The starting design is a 90-residue helical minibinder against Enterocin A Immunity, a protein from Streptococcus. Every structure and outcome here comes from computation, and none has been measured.

Target sequence: MEEKCSELYKAIRNAYEDMTIREDNDLSKILLSASNEVIRSGDAGLSALHLDRQLNLYSIRHDFSLPKGVKSLKQLTQEFAADYRKSKEVSKWIKPLLGE

Starting design: QTPPELFLELIESIEDPDEVDILPEALEDLLKYIKRNAKKNPKEIISQMIPILKALERLWIKLGGKNEIINDIIDILANALFDLIDELDQ

In silico complex, binder last:
């Protein structure tokens, strides 16, 4: 398993071990789906991008609050997703905005 | 009218997926405004970004939950909001 994949998977697993998060049906589903994607795809960048989107959508539905137990995970997915976008040219209109 | 007010008005005017292409250009003006004002008035910027993100989510759902332009805009603005909130918490 690639080093970034191992780091992402470990962060997801650590967040999932928090009881508050396991009792949250929406967030636990997001984390389980993300861990399966990391293992199945082996693509840390794309998996982090997808997880970061799901955490952002979750936050919008929850008054822009994320449980403390996922804060470290959110920082990691945000970093990996930003790196992925720069390396893959996901959208040309986004790249100038990311550089500032 | 400020860039956040204009951007929100544009989001609310969109009825079809074909119309979302107006948002990327307007987003540039919004991001410049946020960058200029976040140091001085971070709480005000946060309060302006919240209704925009909620309107973007409603639009995303209205258009079928698959529009990649809206997804990318939500990603950019939500992450900028988290960065501001994290900075205030320090």
């Amino acid at each position: 398993m690639e080093e970034k994949c191992s780091e992402l998977y470990k962060a997801i697993r650590n967040a999932y071990e928090d009881m508050t998060i396991r009792e949250d049906n929406d967030l636990s589903k997001i984390l389980l789906s993300a861990s399966n994607e990391v293992i199945r795809s082996g693509d840390a960048g794309l998996s982090a991008l997808h997880l970061d989107r799901q955490l952002n959508l979750y936050s919008i539905r929850h008054d822009f609050s994320l449980p403390k137990g996922v804060k470290s995970l959110k920082q990691l997915t945000q970093e990996f997703a930003a790196d992925y976008r720069k390396s893959k040219e996901v959208s040309k209109w986004i790249k100038p905005l990311l550089g500032e | 009218q400020t860039p956040p007010e204009l951007f929100l008005e544009l989001i609310e005017s969109i009825e079809d997926p074909d119309e979302v292409d107006i948002l990327p250009e307007a987003l540039e003006d919004l991001l410049k405004y946020i960058k200029r004002n976040a140091k001085k008035n971070p709480k005000e910027i946060i309060s302006q970004m919240i209704p925009i993100l909620k309107a973007l989510e409603r639009l995303w759902i209205k258009l079928g939950g698959k529009n990649e332009i809206i997804n990318d805009i939500i990603d950019i603005l939500a992450n900028a909001l988290f960065d501001l909130i994290d900075e205030l918490d320090q």

Binder helix 2 lies against the target's W93 and L97, while helix 3 covers its L57, I60 and F64. Helix 4 reaches the target's W93 and I94 and a polar patch that includes D52, R53, N56, K74, Q78 and R85. Each mutant is compared with the incumbent, the best design so far. Mutations always refer to the binder.

## P42T and D83N

Binder P42, in helix 3, has no lasting target contact, while D83, in helix 4, hydrogen-bonds to target Q78. What happens when P42T and D83N are made together?

The pair is predicted to strengthen binding, and this mutant becomes the incumbent. N83 keeps the hydrogen bond without the charge, and T42 stays out of contact. Binder F82 gains packing on target N56, while E68 and D72 lose salt bridges to target R53. Neither mutation can be credited separately.

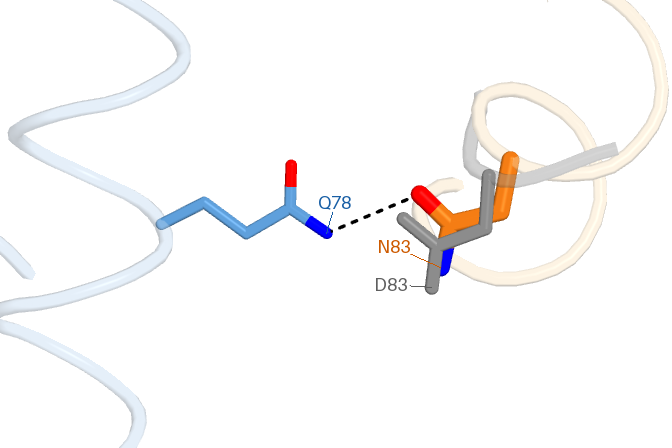
D83N beside target Q78, with the old side chain gray, the new one orange and target residues blue. Each close-up shows one of several predicted models, with close polar atoms joined by dashes; some don't hold up in repeat predictions, and the text doesn't count them.

## E57T

In the incumbent, E57 of helix 3 rests on target I60 and R61 and forms a salt bridge with the latter. How does E57T fare?

It is expected to reduce affinity. Threonine only grazes target L57 and I60 and loses R61, probably because it is too short. Salt bridges gained by binder E68 and D72 do not compensate.

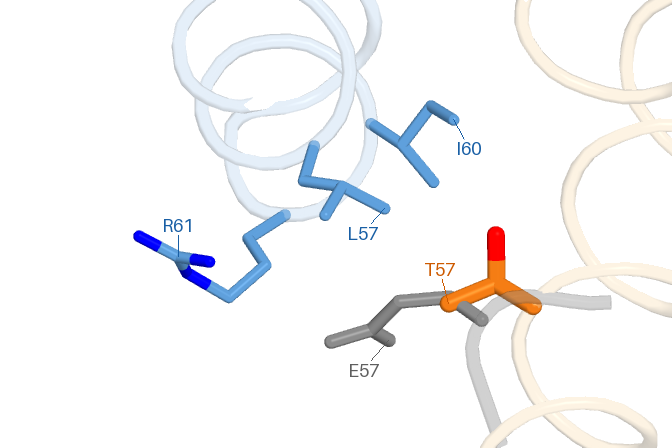
E57T with target L57, I60 and R61.

## N79Q

Binder N79, in helix 4, hydrogen-bonds to target D52, N56 and K74 and lies against Q78. What does lengthening it with N79Q do?

Binding is predicted to weaken. Glutamine retains the packing but none of those hydrogen bonds, and binder N83 also loses its bond to target Q78. The extra methylene likely pushes the amide out of position.

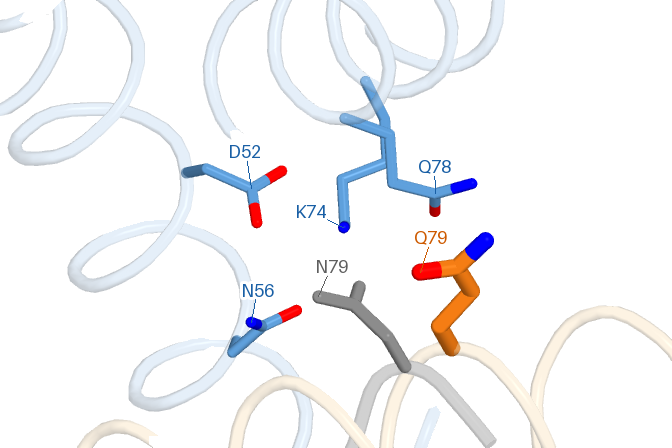
N79Q among target D52, N56, K74 and Q78.

## E57Y

Binder E57 still touches target I60 and pairs with R61. What follows from E57Y?

This mutation is expected to enhance affinity and is carried forward. Tyrosine gives up the salt bridge but packs against target L57, I60 and R61. Covering this largely nonpolar surface with a ring appears to be worth more than the charge pair.

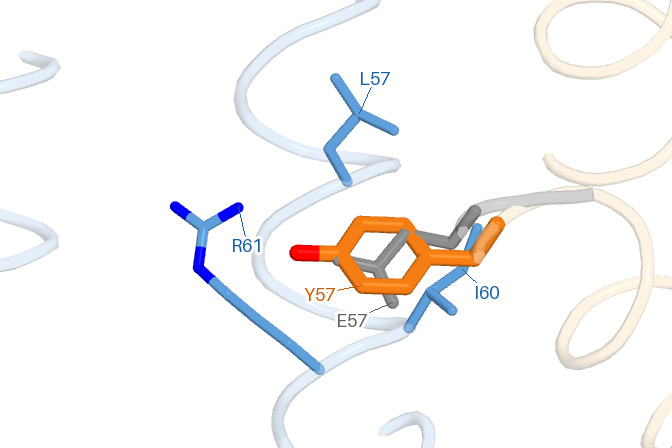
E57Y with target L57, I60 and R61.

## L31I

Binder L31, in helix 2, leans on target L97. How does its isomer compare in L31I?

Predicted binding is about the same, and the incumbent stays. Isoleucine makes the same contact, suggesting that either branching pattern serves.

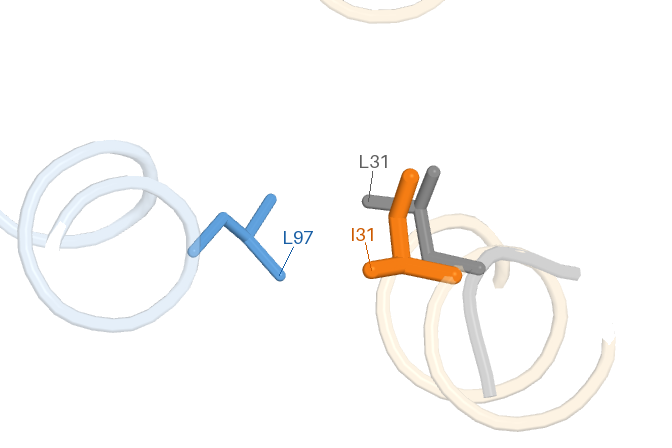
L31I beside target L97.

## I74N

Binder I74, in helix 4, packs against target L57. What is the effect of I74N?

The mutant is predicted to weaken binding. Asparagine merely brushes target L57 and I60, and a polar amide is presumably a poor partner for these hydrocarbon side chains.

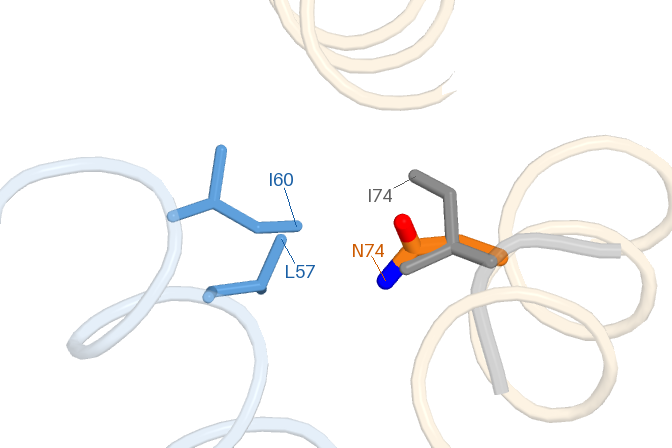
I74N near target L57 and I60.

## I76V and N83R

In helix 4, I76 contacts target I94 and N83 hydrogen-bonds to target Q78. How do I76V and N83R perform together?

They are expected to reduce affinity. Valine still meets I94, but arginine hardly reaches Q78, and binder N79 loses its bond to target N56. The disrupted hydrogen bonds are a plausible cause, though the smaller valine may contribute.

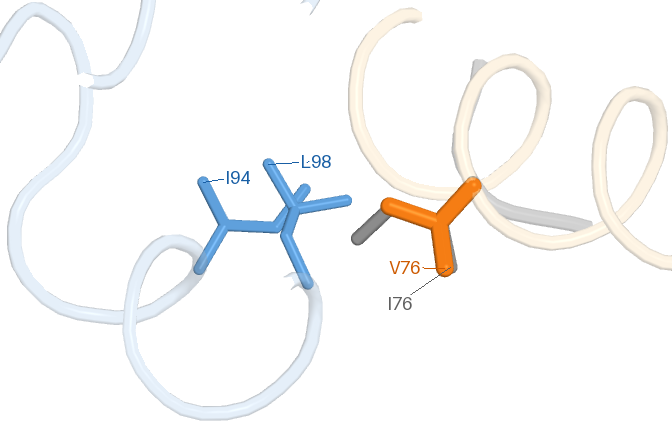
I76V with target I94 and L98.

## Y57W

Binder Y57 spans target L57, I60 and R61. What does the larger ring of Y57W bring?

Weaker binding is predicted. Tryptophan holds on to target I60 and R61 but loses L57, so fit seems to matter more than aromatic bulk.

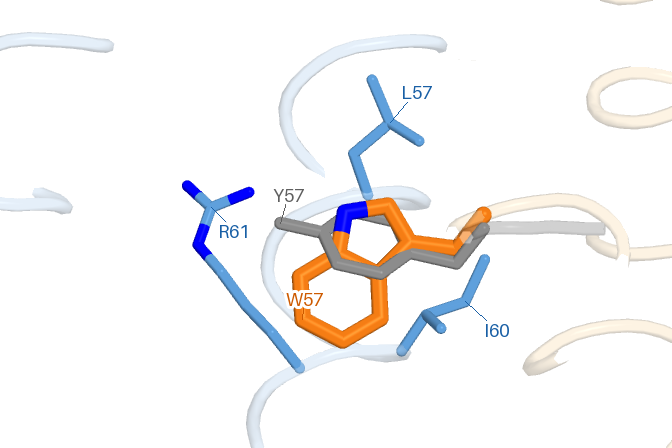
Y57W with target L57, I60 and R61.

## Y57K

With binder Y57 still lying across target L57, I60 and R61, what happens with Y57K?

This mutation is expected to reduce affinity sharply. Lysine touches only target I60, and binder I74 loses its packing on target L57. The flexible chain probably covers the patch poorly, and its positive charge may be repelled by target R61.

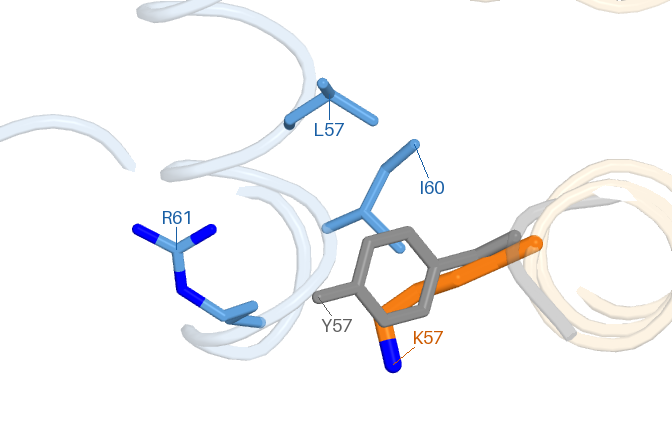
Y57K with target L57, I60 and R61.

## D75E and N79D

Binder D75, in helix 4, forms salt bridges with target R53 and R85, while N79 hydrogen-bonds to target D52, N56 and K74. What do D75E and N79D do together?

The pair is predicted to weaken binding greatly. E75 keeps both salt bridges, and D79 bonds to N56 and pairs with K74. However, both carboxylates now sit near target D52, and the hydrogen bond to it is gone. Charge repulsion is the likely cost, though its division between the mutations is unknown.

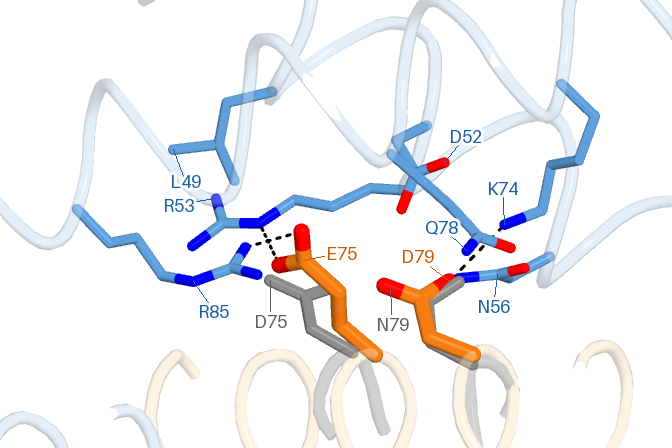
D75E and N79D among target D52, R53, N56, K74, Q78 and R85.

## I50K

Binder I50, in helix 3, sits against F64 in a target loop. How does I50K turn out?

It is predicted to strengthen binding, giving a new incumbent. Lysine still packs on F64, presumably through its hydrocarbon stem. Binder K54 gains a hydrogen bond to the backbone of target I60, while binder F82 loses contact with target L66. These shifts do not clearly explain the result.

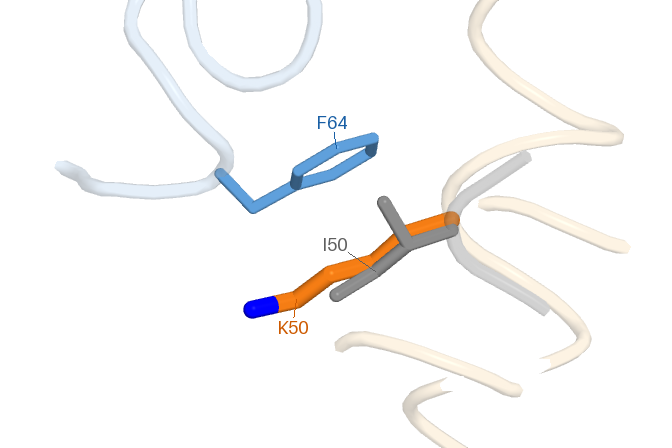
I50K beside target F64.

## L81V

Binder L81, in helix 4, also touches target F64. What does shortening it with L81V do?

Expected affinity is essentially unchanged, so the mutation is not kept. Valine makes no stable target contact, and binder K54 loses its bond to the target backbone. Neither interaction appears decisive.

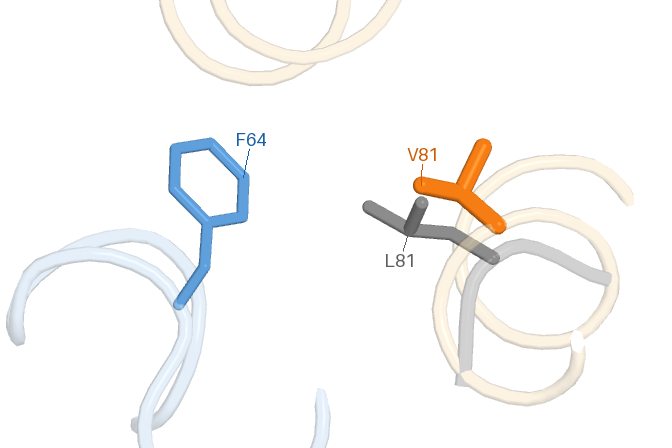
L81V near target F64.

## D21K and P24M

In helix 2, D21 has no persistent target contact, while P24 rests on target W93. What comes of combining D21K and P24M?

The combination is expected to reduce affinity. K21 stays off the target, M24 still meets W93, and binder E68 and D72 regain salt bridges to target R53. The contacts offer no clear reason for the decline.

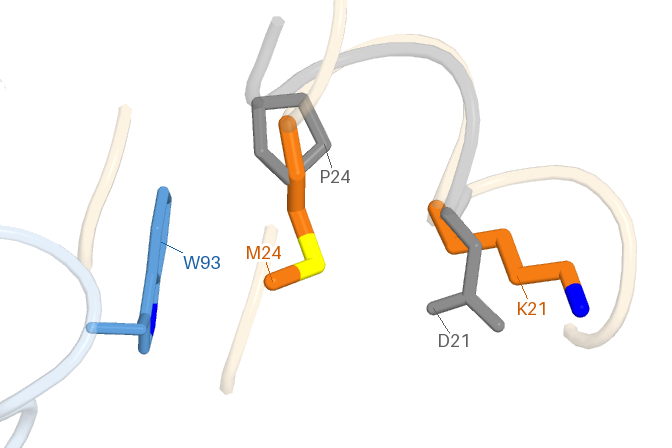
D21K and P24M with target W93.

## D86V

Binder D86, late in helix 4, has no regular partner on the target. What is the result of D86V?

Predicted binding holds about level, and the incumbent remains. Valine just skims target Q75, suggesting a peripheral position. Binder L27 gains contact with target I94, and E68 and D72 pair with target R53, with no evident benefit.

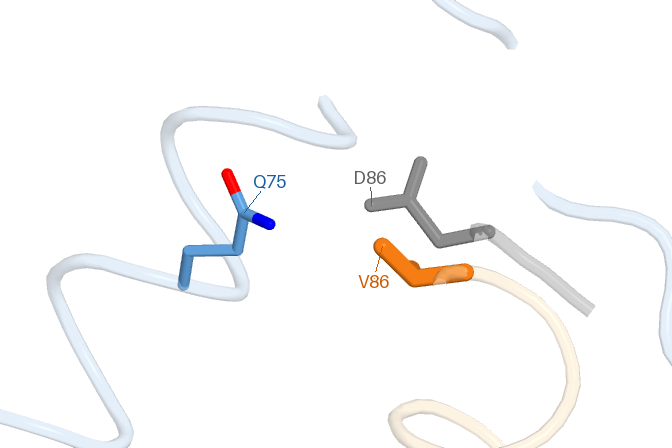
D86V near target Q75.

## L53M and Y57F

In helix 3, L53 packs on target I60 and F64, and Y57 on target L57, I60 and R61. How do L53M and Y57F compare?

Together they are predicted to weaken binding. Both new residues keep the same partners, so the contacts leave this unexplained. The missing hydroxyl, methionine's greater flexibility or both could be responsible.

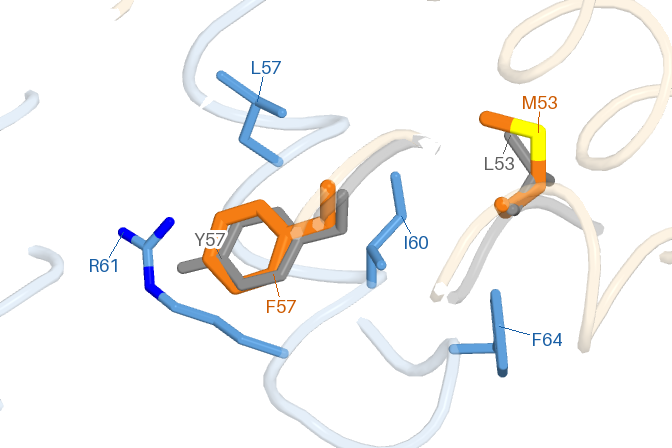
L53M and Y57F with target L57, I60, R61 and F64.

## D21K

Binder D21 makes no lasting contact with the target. What does D21K do alone?

Expected affinity stays about the same, and the mutation is not adopted. Lysine finds no partner either, although binder F82 regains target L66. This points to P24M as the likely liability in the earlier pair, perhaps because proline's rigid ring suits target W93 or steadies helix 2.

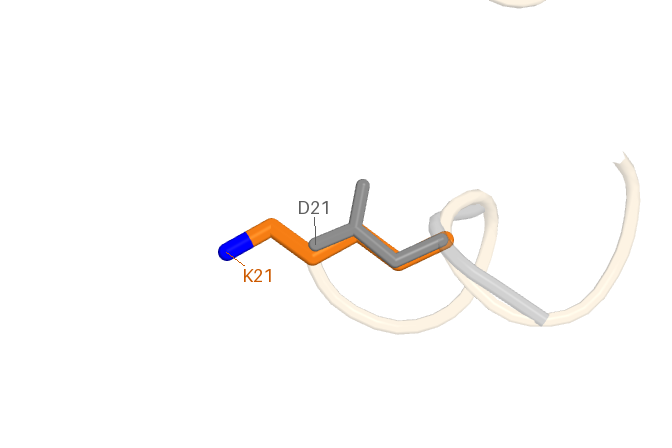
D21K, with no target residue close enough to be drawn.

## D72E

Binder D72, in helix 4, pairs with target R85 and lies against W93 and I94. What does D72E change?

No real shift in binding is predicted, so the incumbent stands. Glutamate keeps the packing and trades the salt bridge for a hydrogen bond to target W93, apparently an even exchange.

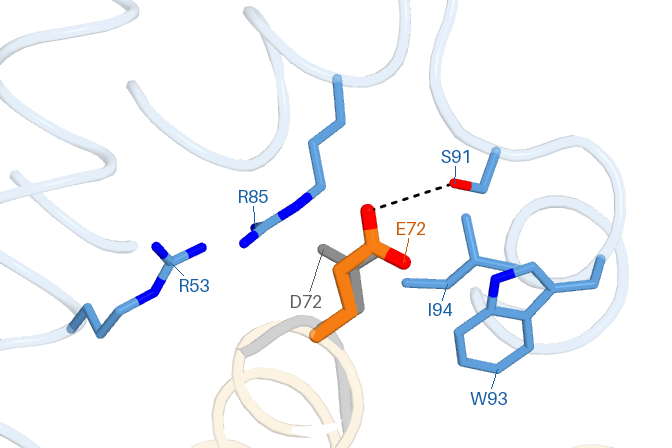
D72E among target R53, R85, S91, W93 and I94.

## What the predictions favor

The best design carries P42T, I50K, E57Y and D83N. It is predicted to bind far more strongly than the start, and its interface is modelled with confidence.

Final design: QTPPELFLELIESIEDPDEVDILPEALEDLLKYIKRNAKKNTKEIISQMKPILKALYRLWIKLGGKNEIINDIIDILANALFNLIDELDQ

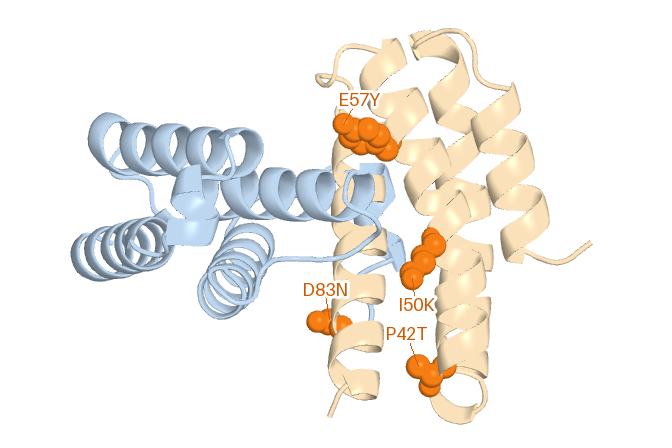
The final complex, with the target pale blue, the binder pale orange and side chains that differ from the start as orange spheres.

Over the target's L57, I60 and R61, the predictions favor tyrosine at binder position 57, supported by nonpolar I74. Threonine, tryptophan and especially lysine at 57 fare worse, as does asparagine at 74. Beside target F64, they favor lysine over isoleucine at binder position 50, with L53 retained.

At the target's polar patch, they favor binder N79, whose short, neutral amide reaches three partners, alongside D75 for target R53 and R85 and N83 for target Q78. Avoid lengthening N79 or crowding negative charge near target D52.

Against target W93, I94 and L97, the favored design keeps the nonpolar binder residues P24, L27 and L31. Binder positions 21, 31, 72, 81 and 86 tolerate the single substitutions tried. Extra salt bridges from binder E68 and D72 to target R53 bring no consistent predicted gain, so close packing and well-placed hydrogen bonds are the better priorities.